The target is U6 snRNA-associated Sm-like protein LSm5.

Target sequence: GQGLLVSSPPQLFFSIFLFLFTELVDKCIGSRIHIVMKSDKEIVGTLLGFDDFVNMVLEDVTEFEITPEGRRITKLDQILLNGNNITMLYLYMV

Starting binder sequence: EIVFRYSKNRPNYEVKIKDGQIVLGVDLSNKNLTKEEFMRILAGMFLALLDLVEDLEEEAKRAKDPKEREAIEKFIELAKKYLEKQ

Predicted starting complex, target first:
């Protein structure tokens, strides 16, 4: 974008860097993610947010589970998922 | 499927192309996450892509094979297009 040179105190400059960092994290919110759990269950959904304990809210969720009888696929509207049980997280950049 | 692993600065990150899309991955299996760490990891995925683009731009300058150079440049172009969109 069009930038203006800032002649203000260093506090404003520091705030601009903080804003850019939070913008990077915000780009992950609303993105499709693919999660592999320690239990080998896989979850694909849209990340809506997370709390202080990394409890994640996902919507439009598809769960994949490998059972002795084969692959089980379950569709869910919204789930709450704890991040401590995740082995891999994939972010799809559309 | 093309996979790039970042062993120099970010060993837990990978960048891959799947179905014409850039997919950023991270290994979380050995982490007890706080909110701050998770935010840092998410931002780090984006920064890992930027680091990879920078490295690949240097590799393209040194590539001897024109077909290899073209392949690298196409990846760079895709990555920059995505980064601009974000």
């Amino acid at each position: 974008g069009q930038g203006l040179l800032v002649s203000s105190p260093p506090q404003l400059f520091f705030s601009i860097f903080l804003f850019l960092f939070t913008e990077l994290v915000d780009k992950c919110i609303g993105s499709r993610i693919h999660i592999v759990m320690k239990s080998d269950k896989e979850i694909v959904g849209t990340l809506l947010g997370f709390d202080d304990f990394v409890n994640m809210v996902l919507e439009d969720v598809t769960e994949f589970e490998i059972t002795p009888e084969g692959r089980r696929i379950t569709k869910l509207d919204q789930i709450l998922l704890n991040g401590n049980n995740i082995t891999m997280l994939y972010l799809y950049m559309v | 499927e093309i996979v790039f692993r970042y062993s120099k600065n970010r060993p837990n990150y990978e960048v891959k192309i799947k179905d014409g899309q850039i997919v950023l991955g991270v290994d979380l299996s050995n982490k007890n996450l706080t909110k701050e760490e998770f935010m840092r990891i998410l931002a780090g995925m984006f920064l890992a892509l930027l680091d990879l683009v920078e490295d690949l731009e240097e590799e393209a300058k040194r590539a001897k094979d024109p077909k290899e150079r073209e392949a690298i440049e196409k990846f760079i172009e895709l990555a920059k297009k995505y980064l601009e969109k974000q």

All structures and binding outcomes described here come from computer predictions, and none has been measured.

The first candidate changes the binder's methionine 39 to lysine and aspartate 51 to leucine. Computed binding stays about level. Both residues sit in the binder's first helix. Lys39 rests against the target's Val25 and Phe50 just as methionine did, probably because the hydrocarbon stem of lysine can stand in for a nonpolar side chain. Leu51 reaches the target's Pro9, where aspartate had no steady partner, but the pair brings no clear gain. The starting design remains the current lead.

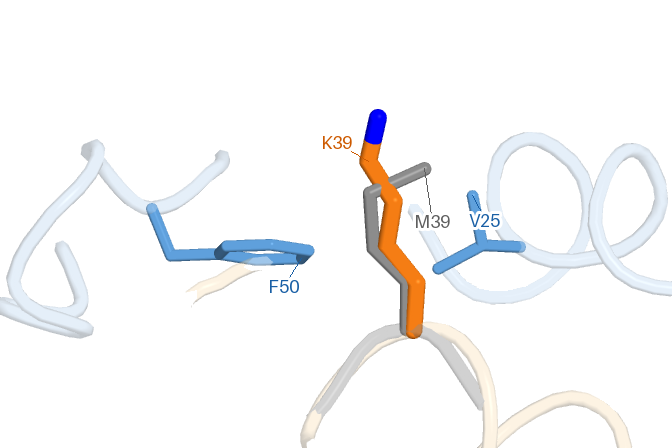
Methionine 39 to lysine beside the target's Val25 and Phe50, with the old binder laid onto the new pose, the old side chain gray, the new one orange and target residues blue. Only one of the repeated predictions is pictured each time, with dashes for its possible hydrogen bonds; the text counts only contacts that most of the models share.

The next candidate changes glutamate 14 to tyrosine and leucine 49 to alanine, and computed binding goes down. On the binder's second strand, Tyr14 packs against the target's Met88, which glutamate only grazed. In the first helix, the short Ala49 loses leucine's light touch on the target's Met93. The added aromatic contact may not repay the lost nonpolar bulk, though either change could be responsible. Neither is kept.

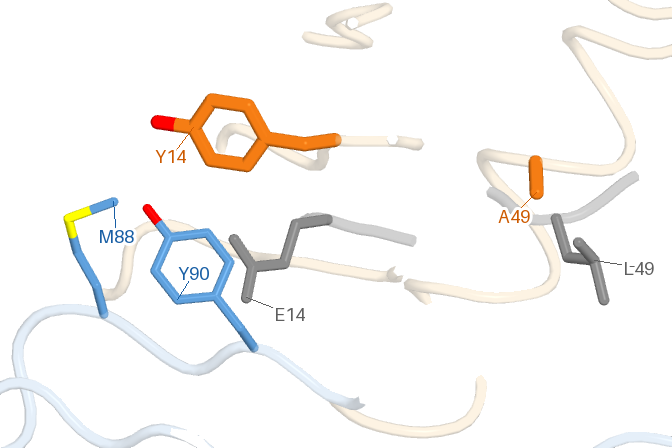
Glutamate 14 to tyrosine and leucine 49 to alanine, with the target's Met88 and Tyr90 and the old binder laid onto the new pose.

Changing leucine 24 to lysine and phenylalanine 46 to leucine is expected to hurt severely. In the current lead, Leu24 on the third strand forms a backbone hydrogen bond with the target's Leu91 and packs against its Met93. Phe46, in the first helix, covers the target's Leu24, Lys27 and Met93. The candidate cannot be placed reliably on the target, so its contacts are unknown. Adding a charge and removing a ring plausibly spoils this hydrophobic cluster, and both changes are dropped.

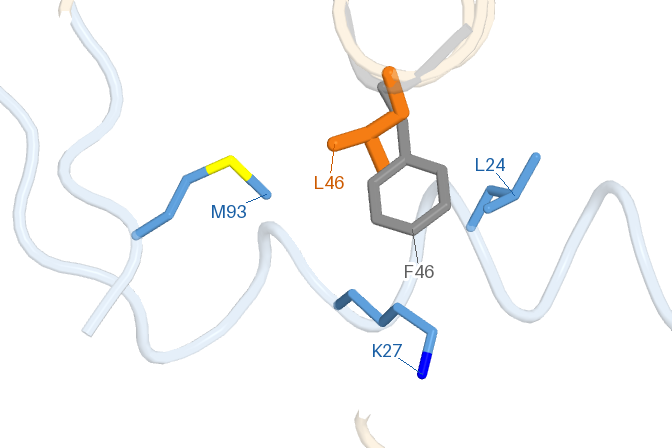
Phenylalanine 46 to leucine, with the candidate laid onto the earlier design's pose beside the target's Leu24, Lys27 and Met93.

With valine 23 to isoleucine and tyrosine 82 to asparagine, computed binding goes up. Ile23, on the third strand, keeps valine's contacts with the target's Tyr90 and Tyr92, and its extra carbon may fit those rings more closely. Asn82, in the second helix, still meets the target's Met93. The binder's Gln21 also gains packing on the target's Tyr92 and a hydrogen bond to the Met93 backbone. The credit cannot be divided, and both changes enter the current lead.

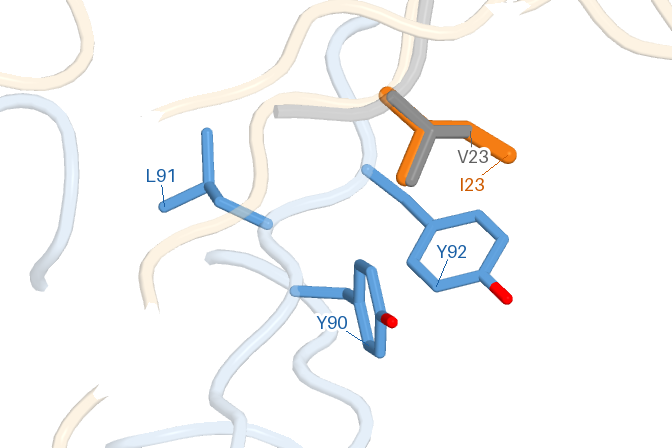
Valine 23 to isoleucine, with the target's Tyr90, Leu91 and Tyr92.

For glutamate 14 to aspartate together with serine 29 to aspartate, the predicted effect is negative. In the current lead, Glu14 hydrogen bonds to the target's Tyr90, whereas the shorter Asp14 hardly reaches it. Ser29, in the loop after the third strand, brushes the target's Lys38, Ile86 and Thr87, while Asp29 has no stable contact. Lost reach and a charge beside the target's strand are both possible causes. The candidate is set aside.

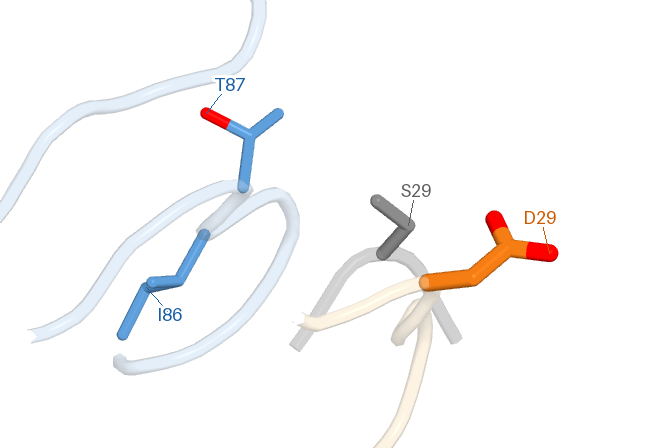
Serine 29 to aspartate, with the target's Ile86 and Thr87.

Another candidate changes lysine 31 to glutamine and glutamate 84 to serine. The predicted effect is neutral. Gln31, in a loop, gains a faint contact with the target's Asn84, and Ser84, in the second helix, gives up a faint one with the target's Lys27. Both positions appear peripheral, and the current lead stands.

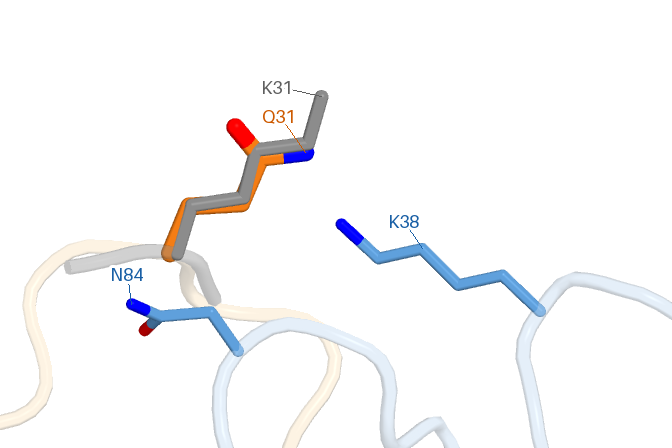
Lysine 31 to glutamine, with the target's Lys38 and Asn84.

Computed binding goes down when serine 29 changes to alanine and lysine 35 to methionine. Lys35, in the first helix, makes a salt bridge and a backbone hydrogen bond with the target's Asp52. Met35 packs against the target's Phe50, Asp51 and Asp52 but makes neither bond, and an uncharged side chain probably suits this acidic patch less well. Ala29 stays loosely against the target's Ile86 and Thr87, without serine's hydroxyl. Both changes are discarded.

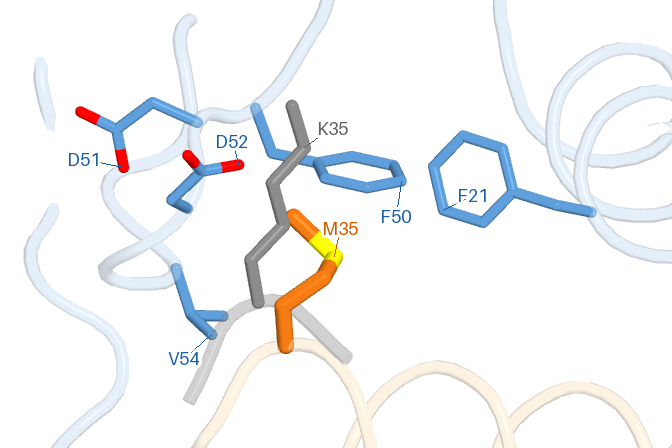
Lysine 35 to methionine, with the target's Phe21, Phe50, Asp51, Asp52 and Val54.

Changing glutamine 21 to isoleucine and asparagine 82 to glutamine is expected to help. Ile21 keeps the packing on the target's Tyr92 but loses the hydrogen bond to its Met93 backbone. Gln82 touches the target's Met93 as asparagine did. The contacts alone do not explain the gain, although isoleucine's branched side chain generally favors a strand, and glutamine suits a helix better than asparagine does. This candidate becomes the current lead.

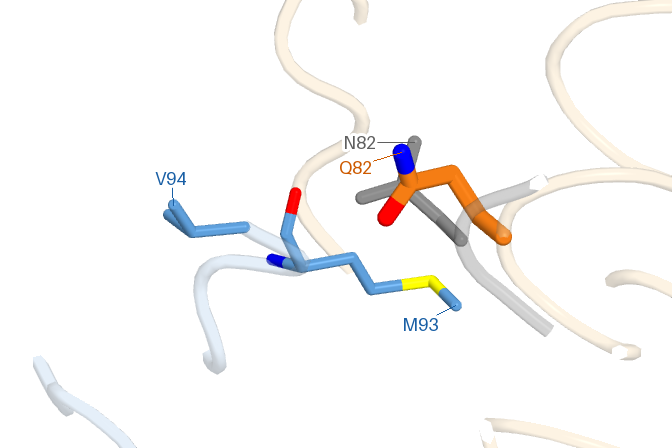
Asparagine 82 to glutamine, with the target's Met93 and Val94.

Glycine 25 to leucine, paired with glutamine 82 to methionine, sends computed binding sharply down. Gly25 lies within the third strand, close to the target's Leu89 and Tyr90. Leu25 now packs against Tyr90, while the binder's Glu14 and Lys16 lose that ring and its Leu28 loses the target's Leu89. Met82 keeps the contact with the target's Met93 and adds Val94. A side chain at 25 may crowd the paired strands, and the candidate is dropped.

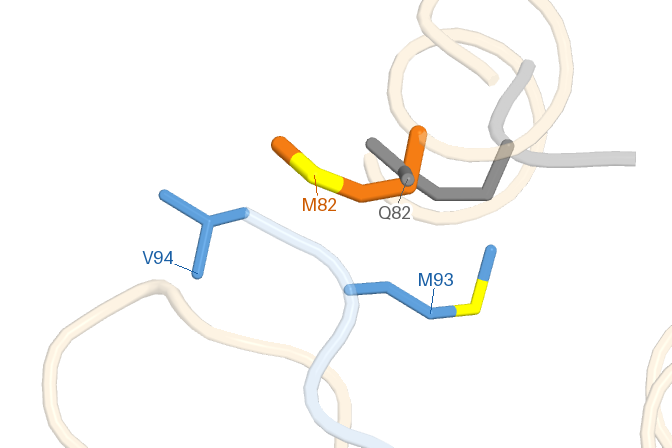
Glutamine 82 to methionine, with the target's Met93 and Val94.

The predicted effect of glycine 25 to serine with leucine 28 to glutamine is strongly negative. Even the small Ser25 presses on the target's Tyr90, and the binder's Glu14 and Lys16 again lose it. In the loop, Gln28 keeps the backbone hydrogen bond to the target's Thr87 but gives up leucine's packing on its Ile86 and Leu89. A polar amide is probably a poor partner for those nonpolar residues. Neither change is carried forward.

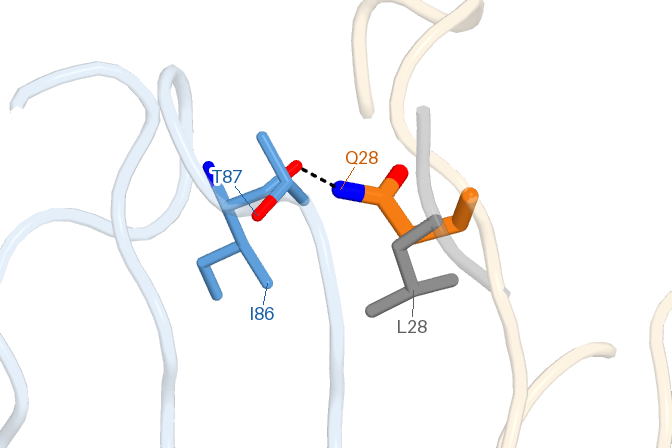
Leucine 28 to glutamine, with the target's Ile86 and Thr87 and the old binder laid onto the new pose.

Next come leucine 24 to phenylalanine and asparagine 32 to threonine, which are expected to hurt a great deal. Phe24 retains the backbone bond to the target's Leu91 and the packing on its Met93. However, the binder's Ile22 stops packing on Met93, and its Glu14 and Lys16 leave Tyr90. Thr32, in the loop, skims the target's Asn84 as asparagine did. The larger ring may displace its neighbors, and the current lead is retained.

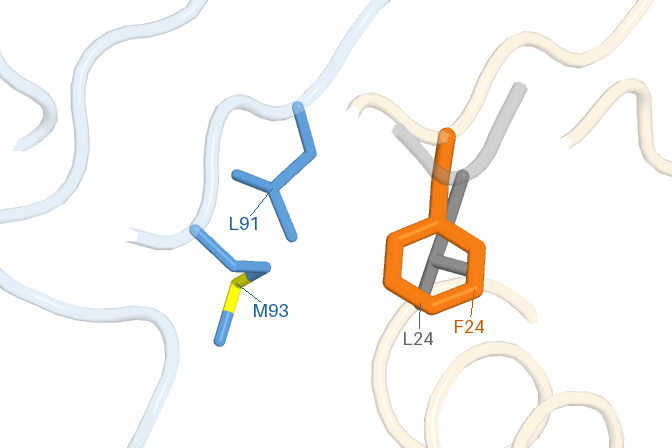
Leucine 24 to phenylalanine, with the target's Leu91 and Met93.

When isoleucine 22 and aspartate 27 both change to glycine, computed binding is essentially unchanged. Both lie on the third strand. Gly22 keeps the backbone hydrogen bond to the target's Met93 without the side-chain packing, and Gly27 only grazes the target's Met88, against which aspartate packed. The binder's Phe75 and Leu78 gain contact with Met93, perhaps compensating. Backbone pairing seems to matter more here than these side chains, but the changes are not adopted.

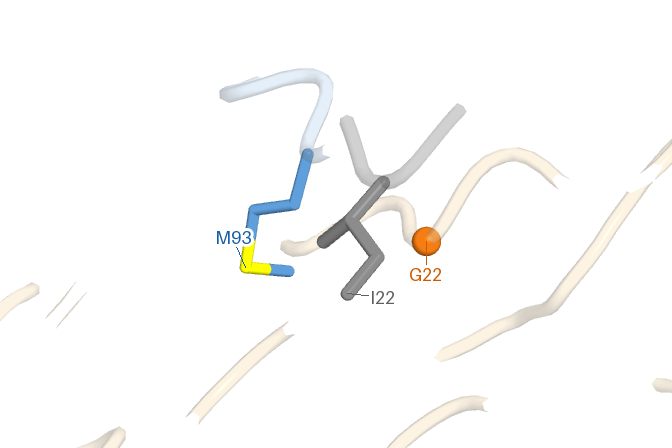
Isoleucine 22 to glycine, with the target's Met93 and the old binder laid onto the new pose.

A further candidate combines lysine 31 to glutamine with methionine 39 to lysine. The predicted effect is negligible. Gln31 lies lightly against the target's Lys38 and Asn84, while Lys39 preserves methionine's contacts with its Phe21, Val25 and Phe50. As before, a long hydrocarbon stem appears sufficient at 39. The current lead stays in place.

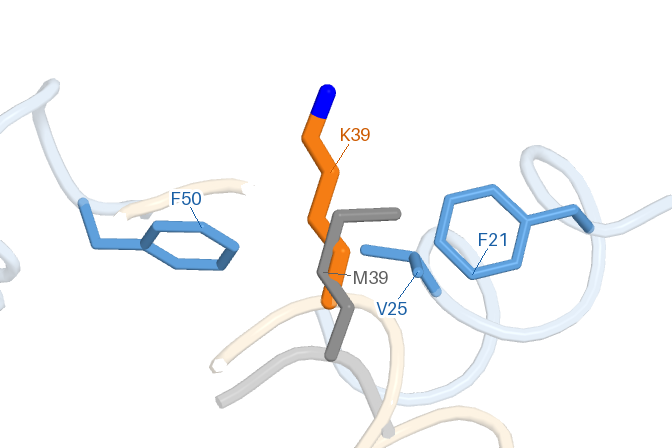
Methionine 39 to lysine, with the target's Phe21, Val25 and Phe50.

With glycine 25 to threonine and leucine 50 to phenylalanine, computed binding goes down steeply. Phe50, in the binder's first helix, gains only a marginal contact with the target's Leu24. Thr25 packs on the target's Tyr90, and once more the binder's Glu14 and Lys16 lose that ring. Leucine, serine and threonine at 25 share this pattern, suggesting there is no room for a side chain, although each came with a second change. The candidate is rejected.

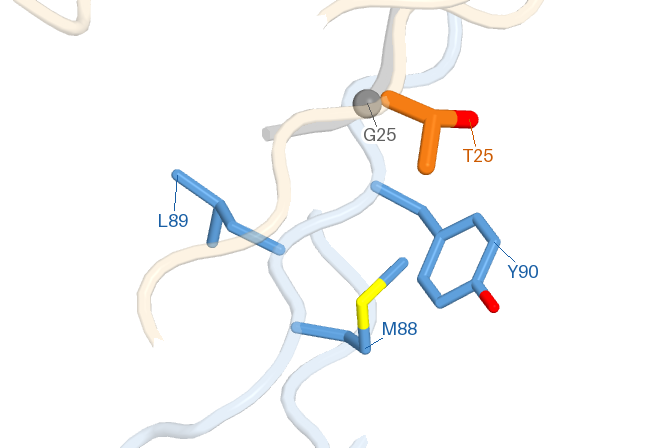
Glycine 25 to threonine, with the target's Met88, Leu89 and Tyr90.

For proline 11 to valine with lysine 31 to glutamine, the predicted effect is positive. Neither proline nor valine at 11, on the second strand, has a steady target contact, and Gln31 brushes the target's Asn84 as lysine did. The binder's Leu33 gains packing on the target's Gly83. Since Gln31 appeared in neutral candidates before, Val11 may be acting indirectly by steadying the strand, though it is never tested alone. Both changes join the current lead.

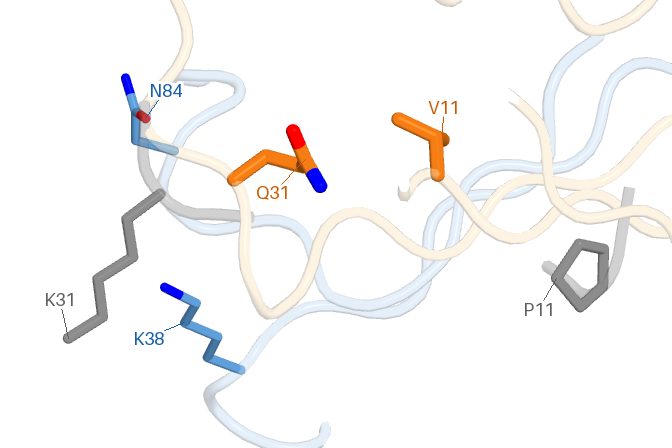
Lysine 31 to glutamine and proline 11 to valine, with the target's Lys38 and Asn84.

Changing serine 29 to threonine and methionine 45 to histidine is expected to hurt badly. In this lead, Ser29 packs on the target's Thr87 and forms a backbone hydrogen bond with it, whereas Thr29 keeps only glancing contacts. In the first helix, Met45 spans the target's Leu89 and Leu91, but His45 reaches only Leu91. Branching at 29 may disturb the strand pairing, and a polar ring probably fits poorly against the leucines. Neither change is kept.

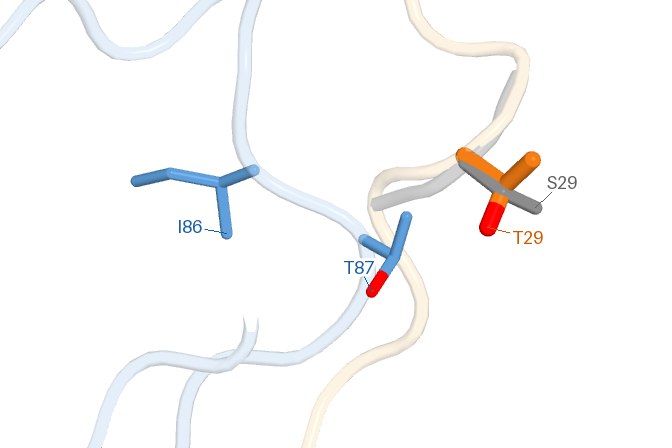
Serine 29 to threonine, with the target's Ile86 and Thr87 and the old binder laid onto the new pose.

The best design is therefore the lead that carries Val11, Ile21, Ile23, Gln31 and Gln82. Its computed binding is far above that of the starting design, and its interface is predicted with confidence.

Final binder sequence: EIVFRYSKNRVNYEVKIKDGIIILGVDLSNQNLTKEEFMRILAGMFLALLDLVEDLEEEAKRAKDPKEREAIEKFIELAKKQLEKQ

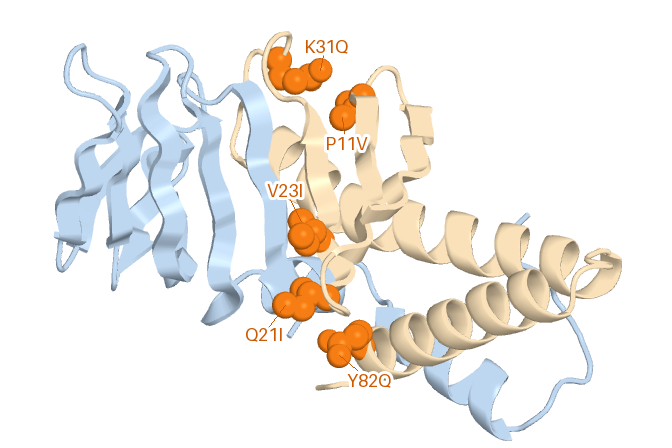
The whole final complex, with the target pale blue, the binder pale orange and the side chains that differ from the start as orange spheres.

The predictions favor a binder that pairs a strand with the target's Thr87 to Met93, through backbone hydrogen bonds from binder positions 22, 24, 26, 28 and 29. Along that stretch they favor isoleucine at 21 and 23 facing the target's tyrosines, leucine at 24 and 28, glycine at 25 and serine at 29. They also favor a helix whose nonpolar Phe38, Leu42, Met45 and Phe46 cover the target's hydrophobic face, including Cys28, Phe50, Leu89 and Leu91. At its edge, the binder's Lys35 supplies a positive charge for the target's Asp52, while position 39 accepts either methionine or lysine.

Because the changes came in pairs, the warnings are inferences. The predictions argue against any added side chain at 25, a charge or larger ring at 24, polar residues at 28 or 45, less bulk at 46, and replacing Ser29 or Lys35. New contacts offer little predicted benefit when they crowd the paired strands.